Substitutions in a nanobody against an ArsR family regulator

The target was an ArsR family DNA-binding transcriptional regulator from Rhodobacterales, possibly one domain of the protein.

Target sequence: MTTRIDTAPEDTETDAVFAALAHTSRRRMLDHVRDTPGITVGALAAKFDTSRITVLNHLSVLTDAGLILSEKDGRTRKLFLNAAPMHAIQRRWIDAYGAYWAEQTLTLKDLAEAAFYSSNKDQTS

Starting nanobody: QVQLQESGGGLVQAGGSLRLSCAASGRTFRFFDMGWFRQAPGKEREFVATIYSVGGDTYYTDSVKGRFTISRDNAKNTVYLQMNSLKPDDTAVYYCAARFETDSWRLGESDFEYWGQGTQVTVSS

Modelled complex:
């Protein structure tokens, strides 16, 4: 039990990403940052019809999950989307699922083609 | 809303030292420039020191340079004011203040959005 860990650090980071994405406003914030790389925190907050503090709390969640990066510019910061956590999710589940599904589709196609050719050869021969 | 609470004030002999603390609520502290102001009886509230959120630069009013040090701990949501070589003229109510990060160089009372209730510092001769 001493060296076995049920919750690896990668799982904790992945949990944070999914938790951060589970909010409409936070997803809209990510969209704005994607559409305007280098948007300032103030400009991002101005896009929402809620208090600035509410937007800053959401931004804290996104930053802590690693989904937004910042770069200093004078006494403010510019925001950029960090695609790495989403790429990891895509590679682990979506790409692997796509490869699995493509393999199943090719198997069904092969079986259908074998049956078709066997049937046609009997008729022409 | 950001809530600010000062502590550490009290009575001290001239030449002595005090350390003020200001705890901020919530998880947005890292987005705020933090400052200390003071108000002596019968006088207007005056700027003492600030520490910027981006870059951590500090600025002090001339009368406290070399004697006071402002610092912040973003993990603890706390800003500090270390006051050394205290003089009777330093007697005042000290207020913690916060403003959303900005490129503005202005450090007046009206440039800060959130305020603590103040802590009394009394320096006896």
């Amino acid at each position: 039990m001493t060296t076995r860990i049920d919750t690896a650090p990668e799982d904790t980071e992945t949990d944070a990403v999914f938790a951060a994405l589970a909010h409409t406003s936070r997803r809209r914030m990510l969209d704005h940052v994607r559409d305007t790389p280098g948007i300032t925190v103030g400009a991002l907050a101005a896009k929402f019809d809620t208090s600035r503090i509410t937007v800053l709390n959401h931004l804290s969640v996104l930053t802590d999950a690693g989904l937004i990066l910042s770069e200093k510019d004078g006494r403010t910061r510019k925001l950029f989307l960090n695609a790495a956590p989403m790429h990891a999710i895509q590679r682990r589940w979506i790409d692997a699922y796509g490869a699995y599904w493509a393999e199943q589709t090719l198997t069904l196609k092969d079986l259908a083609e074998a049956a078709f050719y066997s049937s046609n050869k009997d008729q022409t021969s | 809303q950001v809530q600010l609470q000062e502590s550490g004030g009290g009575l001290v002999q001239a030449g002595g030292s005090l350390r003020l603390s200001c705890a901020a609520s919530g998880r947005t502290f890292r987005f705020f420039d933090m400052g200390w102001f003071r108000q002596a009886p019968g006088k207007e509230r005056e700027f003492v020191a600030t520490i910027y959120s981006v870059g951590g630069d500090t600025y002090y009013t001339d009368s406290v340079k070399g004697r006071f040090t402002i610092s912040r701990d973003n993990a603890k949501n706390t800003v500090y004011l270390q006051m050394n070589s205290l003089k009777p003229d330093d007697t005042a109510v000290y207020y913690c203040a916060a403003r959303f990060e900005t490129d503005s160089w202005r450090l007046g009372e009206s440039d800060f959005e959130y305020w603590g209730q103040g802590t009394q510092v009394t320096v006896s001769s």

No nanobody here was made or assayed, so all structures and effects on binding are predictions. Residues are numbered sequentially along each chain, without an antibody numbering scheme.

In the starting design, CDR1 lay along a target helix: Thr28, Phe31 and Phe32 gathered around the target's Leu56, while Arg27 and Arg30 paired with its Asp64. CDR2 and CDR3 met a basic stretch running from target Lys72 to Arg77, and CDR3 also reached target Val41 and Arg52. Each candidate was compared with the parent, the best design up to that point.

1. W105D replaced a CDR3 tryptophan that had no steady contact with the target. Predicted affinity increased, and this candidate became the parent. Asp105 formed a salt bridge with target Arg75, while the binder's Asp57 lost its own. An acid probably suited these basic surroundings better than a bulky aromatic ring.

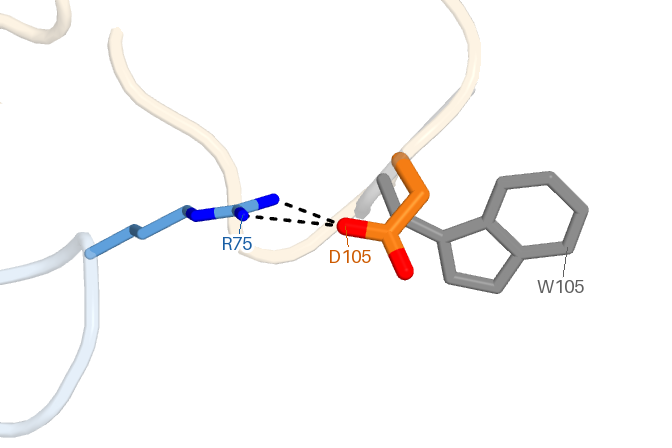
W105D near target Arg75, with the old side chain gray, the new one orange and target residues blue. These views use one predicted model apiece and draw its polar contacts as dashes; a bond that most other predictions lack is treated as absent in the text.

2. F31D, F100Y and S104D came together. Phe31 in CDR1 had rested against target Val41, Leu56, Leu59 and Arg77; Phe100 in CDR3 against Val41, Gly42, Arg52 and Leu56; and Ser104 had only grazed Arg75. The calculation strongly disfavored the set and gave no reliable pose. Burying a charge among leucines may have been costly, but no single substitution could be blamed.

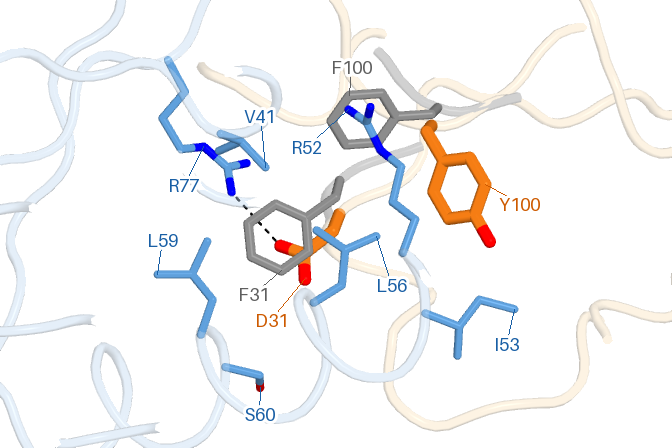
F31D and F100Y, with target residues including Val41, Arg52, Leu56 and Leu59.

3. D103S altered a CDR3 aspartate that hydrogen-bonded to the backbone of target Arg75. Predicted affinity was essentially unchanged, so the parent stayed. Ser103 only brushed Arg75 and Thr76, suggesting that the hydrogen bond was dispensable.

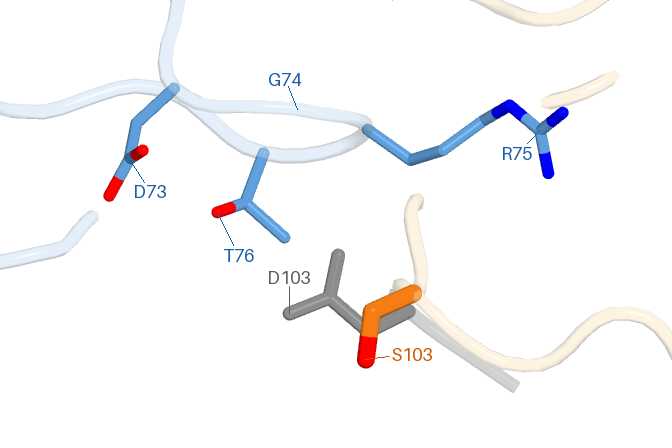
D103S beside target Asp73, Gly74, Arg75 and Thr76.

4. F31Y, S53R and F100G changed both phenylalanines flanking target Leu56, plus a CDR2 serine in slight contact with target Arg77. Predicted affinity fell sharply, and the complex could not be modelled with confidence. Glycine removed a large hydrophobic surface and arginine put positive charge near a basic patch, either of which might have contributed.

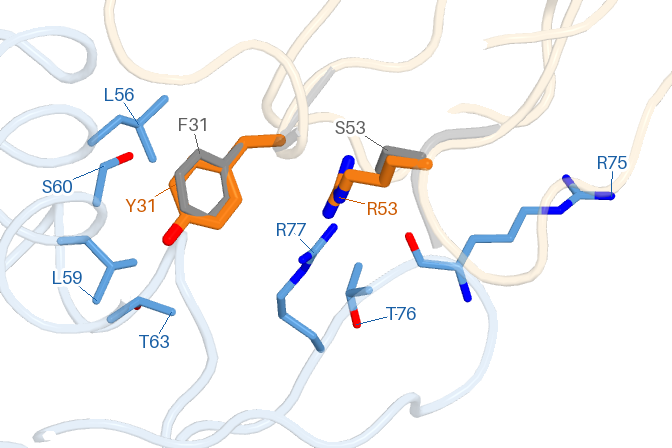
F31Y and S53R laid onto the parent's pose, near target Leu56, Leu59, Arg75 and Arg77.

5. R27H exchanged a CDR1 arginine that leaned on target Ser60 and made a backbone hydrogen bond to it. The calculation had no real preference, and the parent was retained. His27 kept the bond, which probably depended little on the side chain.

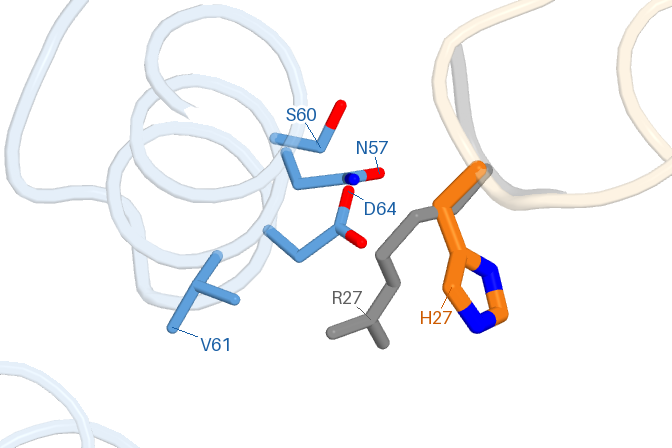
R27H with target Asn57, Ser60, Val61 and Asp64.

6. D105E lengthened the CDR3 acid that paired with target Arg75. The calculation favored it, making this the new parent. Glu105 hardly touched Arg75, but the binder's Asp57 regained its salt bridge there. The longer side chain may have kept negative charge nearby without competing with Asp57.

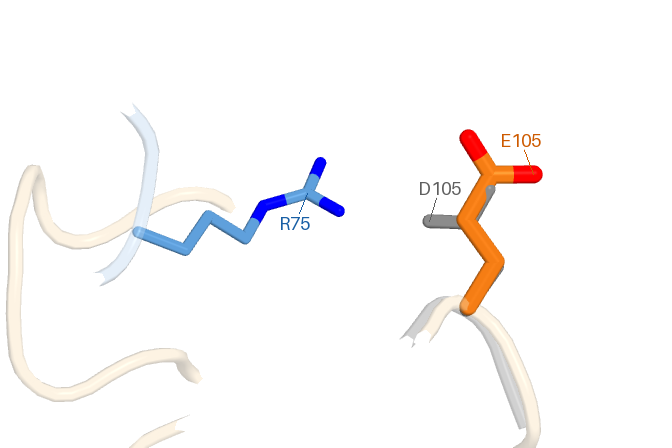
D105E beside target Arg75.

7. F31Y, F32L and D103S were combined. Phe31 had contacted the target patch around Leu56 and Leu59, its CDR1 neighbor Phe32 had touched target Ile53 and Leu56, and Asp103 had bonded to the Arg75 backbone. A large decrease in predicted affinity followed, with no dependable pose. Since D103S alone had been neutral, suspicion fell on the CDR1 changes.

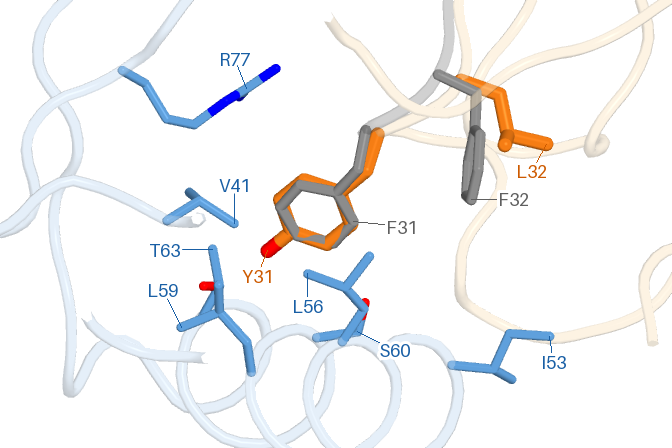
F31Y and F32L, with target residues including Ile53, Leu56, Leu59 and Arg77.

8. F32I put a branched aliphatic side chain in place of the ring touching target Ile53 and Leu56. It was strongly disfavored by the calculation. Ile32 made no lasting target contact, and the binder's Phe100 gained contact with Ile53 while losing Val41 and Gly42. The ring at position 32 may have helped position its neighbors.

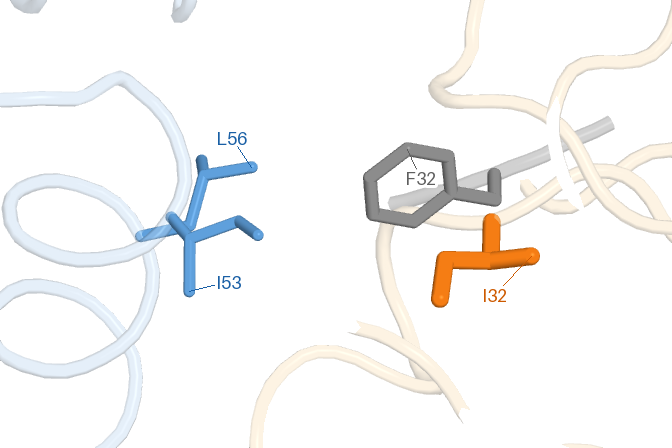
F32I opposite target Ile53 and Leu56.

9. F100K replaced the CDR3 ring lying against target Val41, Gly42, Arg52 and Leu56. Predicted affinity dropped steeply, and no trustworthy pose emerged. Lysine probably fitted poorly because it brought positive charge to a largely nonpolar site beside an arginine.

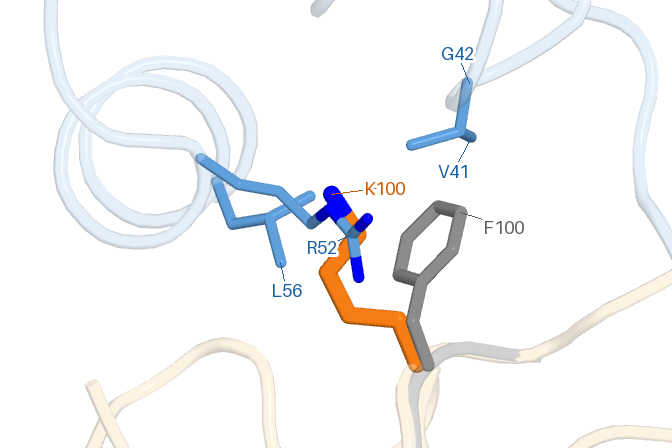
F100K laid onto the parent's pose, with target Val41, Gly42, Arg52 and Leu56.

10. V54I enlarged a CDR2 valine nestled against target Lys72, Arg75, Thr76 and Arg77. Predicted affinity decreased. Ile54 touched the same residues, and the binder's Phe31 lost contact with Val41. The contacts offered little explanation, though the site may have lacked room for another carbon.

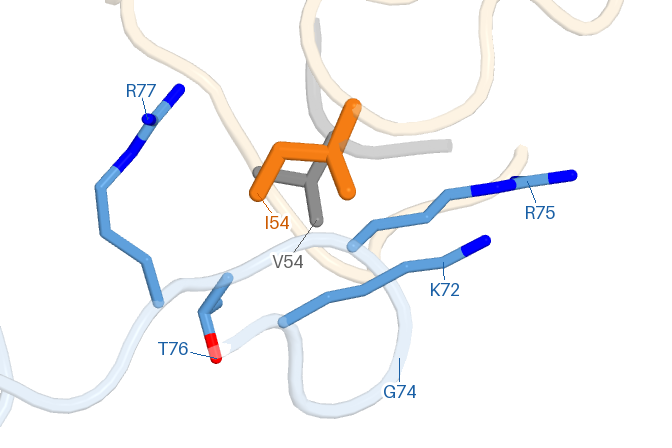
V54I against target Lys72, Gly74, Arg75, Thr76 and Arg77.

11. F31M, T102I and E105I replaced the CDR1 ring on target Leu56 and Leu59 and two CDR3 residues that lightly touched target Arg75, with Thr102 also skimming Thr76. The calculation heavily disfavored this candidate and found no convincing pose. Losing the ring, the acid or both could have been responsible.

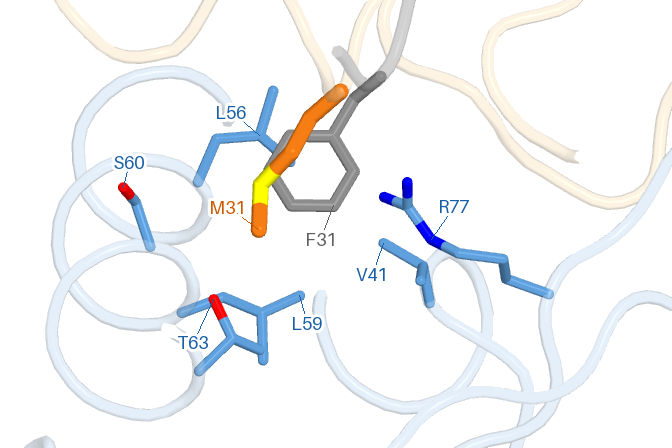
F31M, with target residues including Val41, Leu56, Leu59 and Arg77.

12. F32L, now alone, changed the ring contacting target Ile53 and Leu56. Predicted affinity declined, though less than with isoleucine. Leu32 held no steady target contact, and the binder's Phe31 and Phe100 both lost Val41. Leucine branches at the same carbon as phenylalanine and may have been a closer, but still inadequate, mimic.

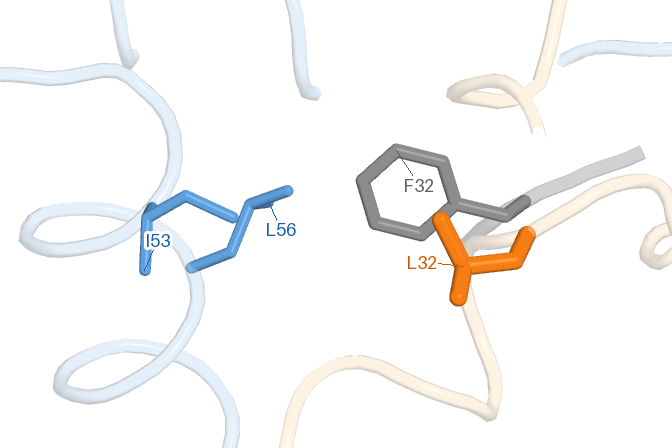
F32L facing target Ile53 and Leu56.

13. F32M placed a flexible side chain where the ring met target Ile53 and Leu56. The result was a large loss of predicted affinity. Met32 did not stay against the target, and the binder's Phe100 traded Val41 and Gly42 for Ile53. Hydrophobicity alone apparently could not replace the ring's shape.

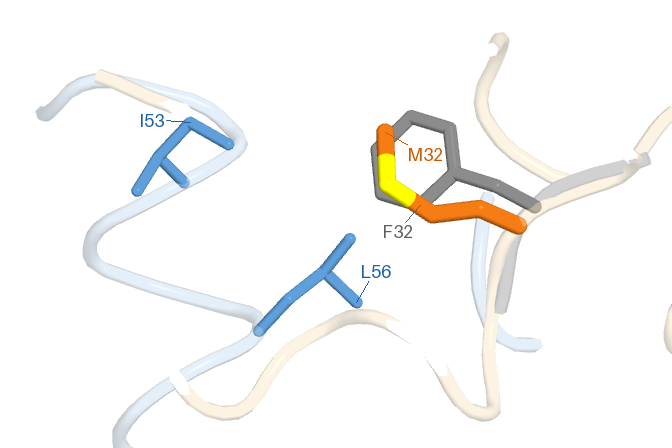
F32M near target Ile53 and Leu56.

14. F32R introduced a charge at the same contact with target Ile53 and Leu56. The calculation strongly disfavored it, leaving the pose uncertain. Arginine both removed the ring and offered a polar group to hydrophobic partners, a likely mismatch.

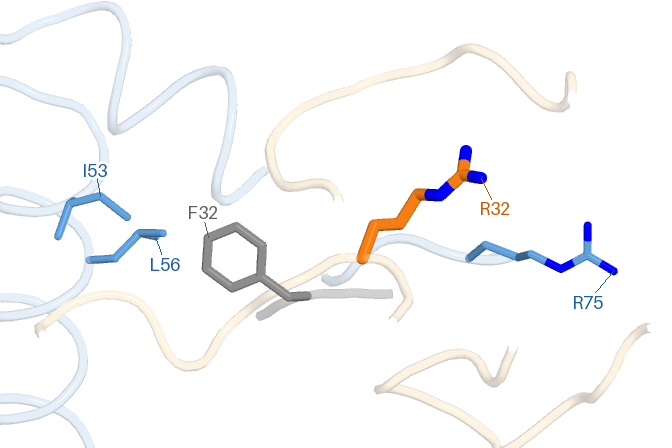
F32R laid onto the parent's pose, with target Ile53, Leu56 and Arg75.

15. T28I, D103S and S104E were made together. Thr28 in CDR1 had touched target Leu56 and Asn57, Asp103 had bonded to the Arg75 backbone, and Ser104 had lacked steady contact. Predicted affinity increased greatly, and all three were carried into the new parent. Ile28 additionally reached target Ile53, which the binder's Phe32 no longer touched. Ser103 lay against Arg75 with a backbone hydrogen bond, and Glu104 grazed that arginine. Elsewhere, the binder's Ser53 gained a hydrogen bond to Arg77. Better hydrophobic coverage and a relocated negative charge were plausible causes, but their shares could not be separated.

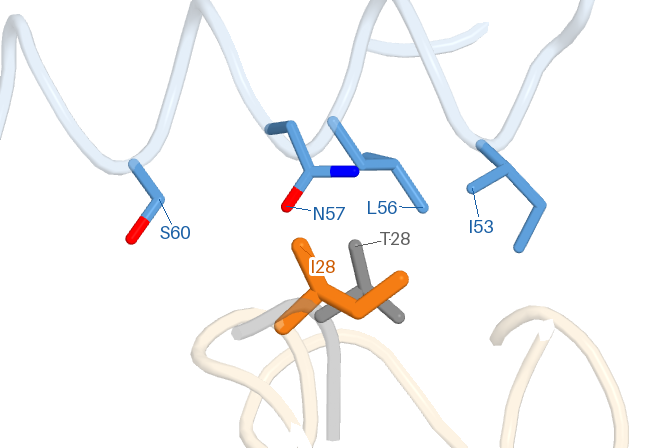
T28I with target Ile53, Leu56, Asn57 and Ser60.

16. F31Y added a hydroxyl to the ring contacting target Leu56, Leu59, Ser60 and Arg77. Predicted affinity held about level, and the parent was kept. Tyr31 preserved these contacts except Ser60. Its tolerance here suggested that the other substitutions drove the losses in candidates 4 and 7, although those had different parents.

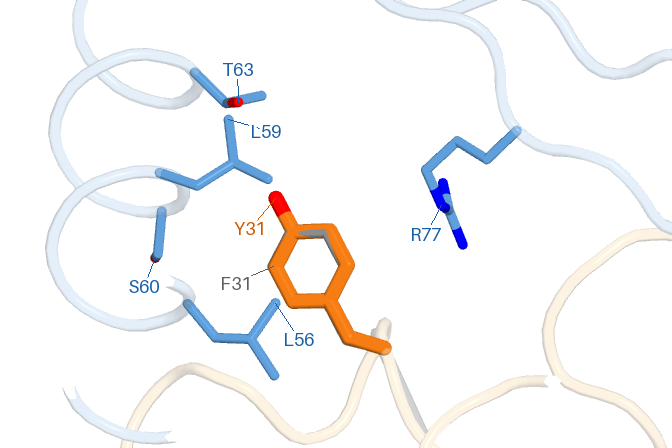
F31Y with target Leu56, Leu59, Ser60, Thr63 and Arg77.

Candidate 15 was the best overall, differing from the start by T28I, D103S, S104E and W105E. Its predicted affinity was far higher, and its interface was modelled with confidence.

Final nanobody: QVQLQESGGGLVQAGGSLRLSCAASGRIFRFFDMGWFRQAPGKEREFVATIYSVGGDTYYTDSVKGRFTISRDNAKNTVYLQMNSLKPDDTAVYYCAARFETSEERLGESDFEYWGQGTQVTVSS

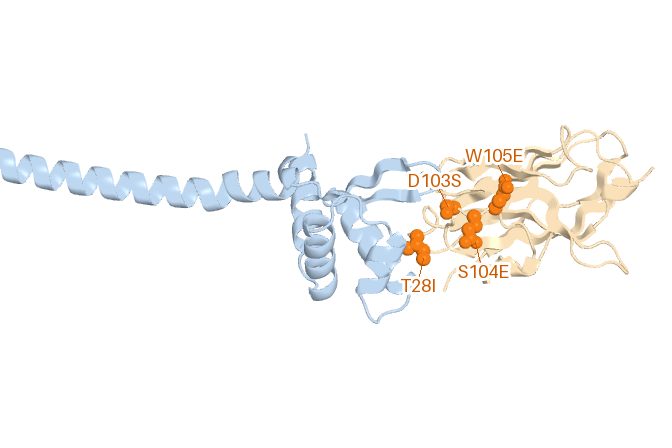
The final complex, with the target pale blue, the binder pale orange and side chains that differ from the start as orange spheres.

The predictions favored hydrophobic cover for the target's Ile53, Leu56 and Leu59, supplied by binder Ile28, an aromatic ring at position 31 and Phe100. They also favored keeping Phe32: every replacement was disfavored, although it had no steady target contact in the final design, hinting at a role in supporting the loops. At the edge of this patch, binder Arg27 and Arg30 engaged target Ser60 and Asp64.

Around target Arg75 and Arg77, the favored designs offered acids and hydrogen-bonding groups: Asp57 and Glu101 made salt bridges, Ser53, Tyr59 and Ser103 made hydrogen bonds, and Glu104 and Glu105 added negative charge to CDR3. Binder Tyr52 and Val54 rested against this basic stretch. The calculations argued against enlarging Val54, removing the rings at binder positions 32 or 100, and placing positive charge against the hydrophobic patch.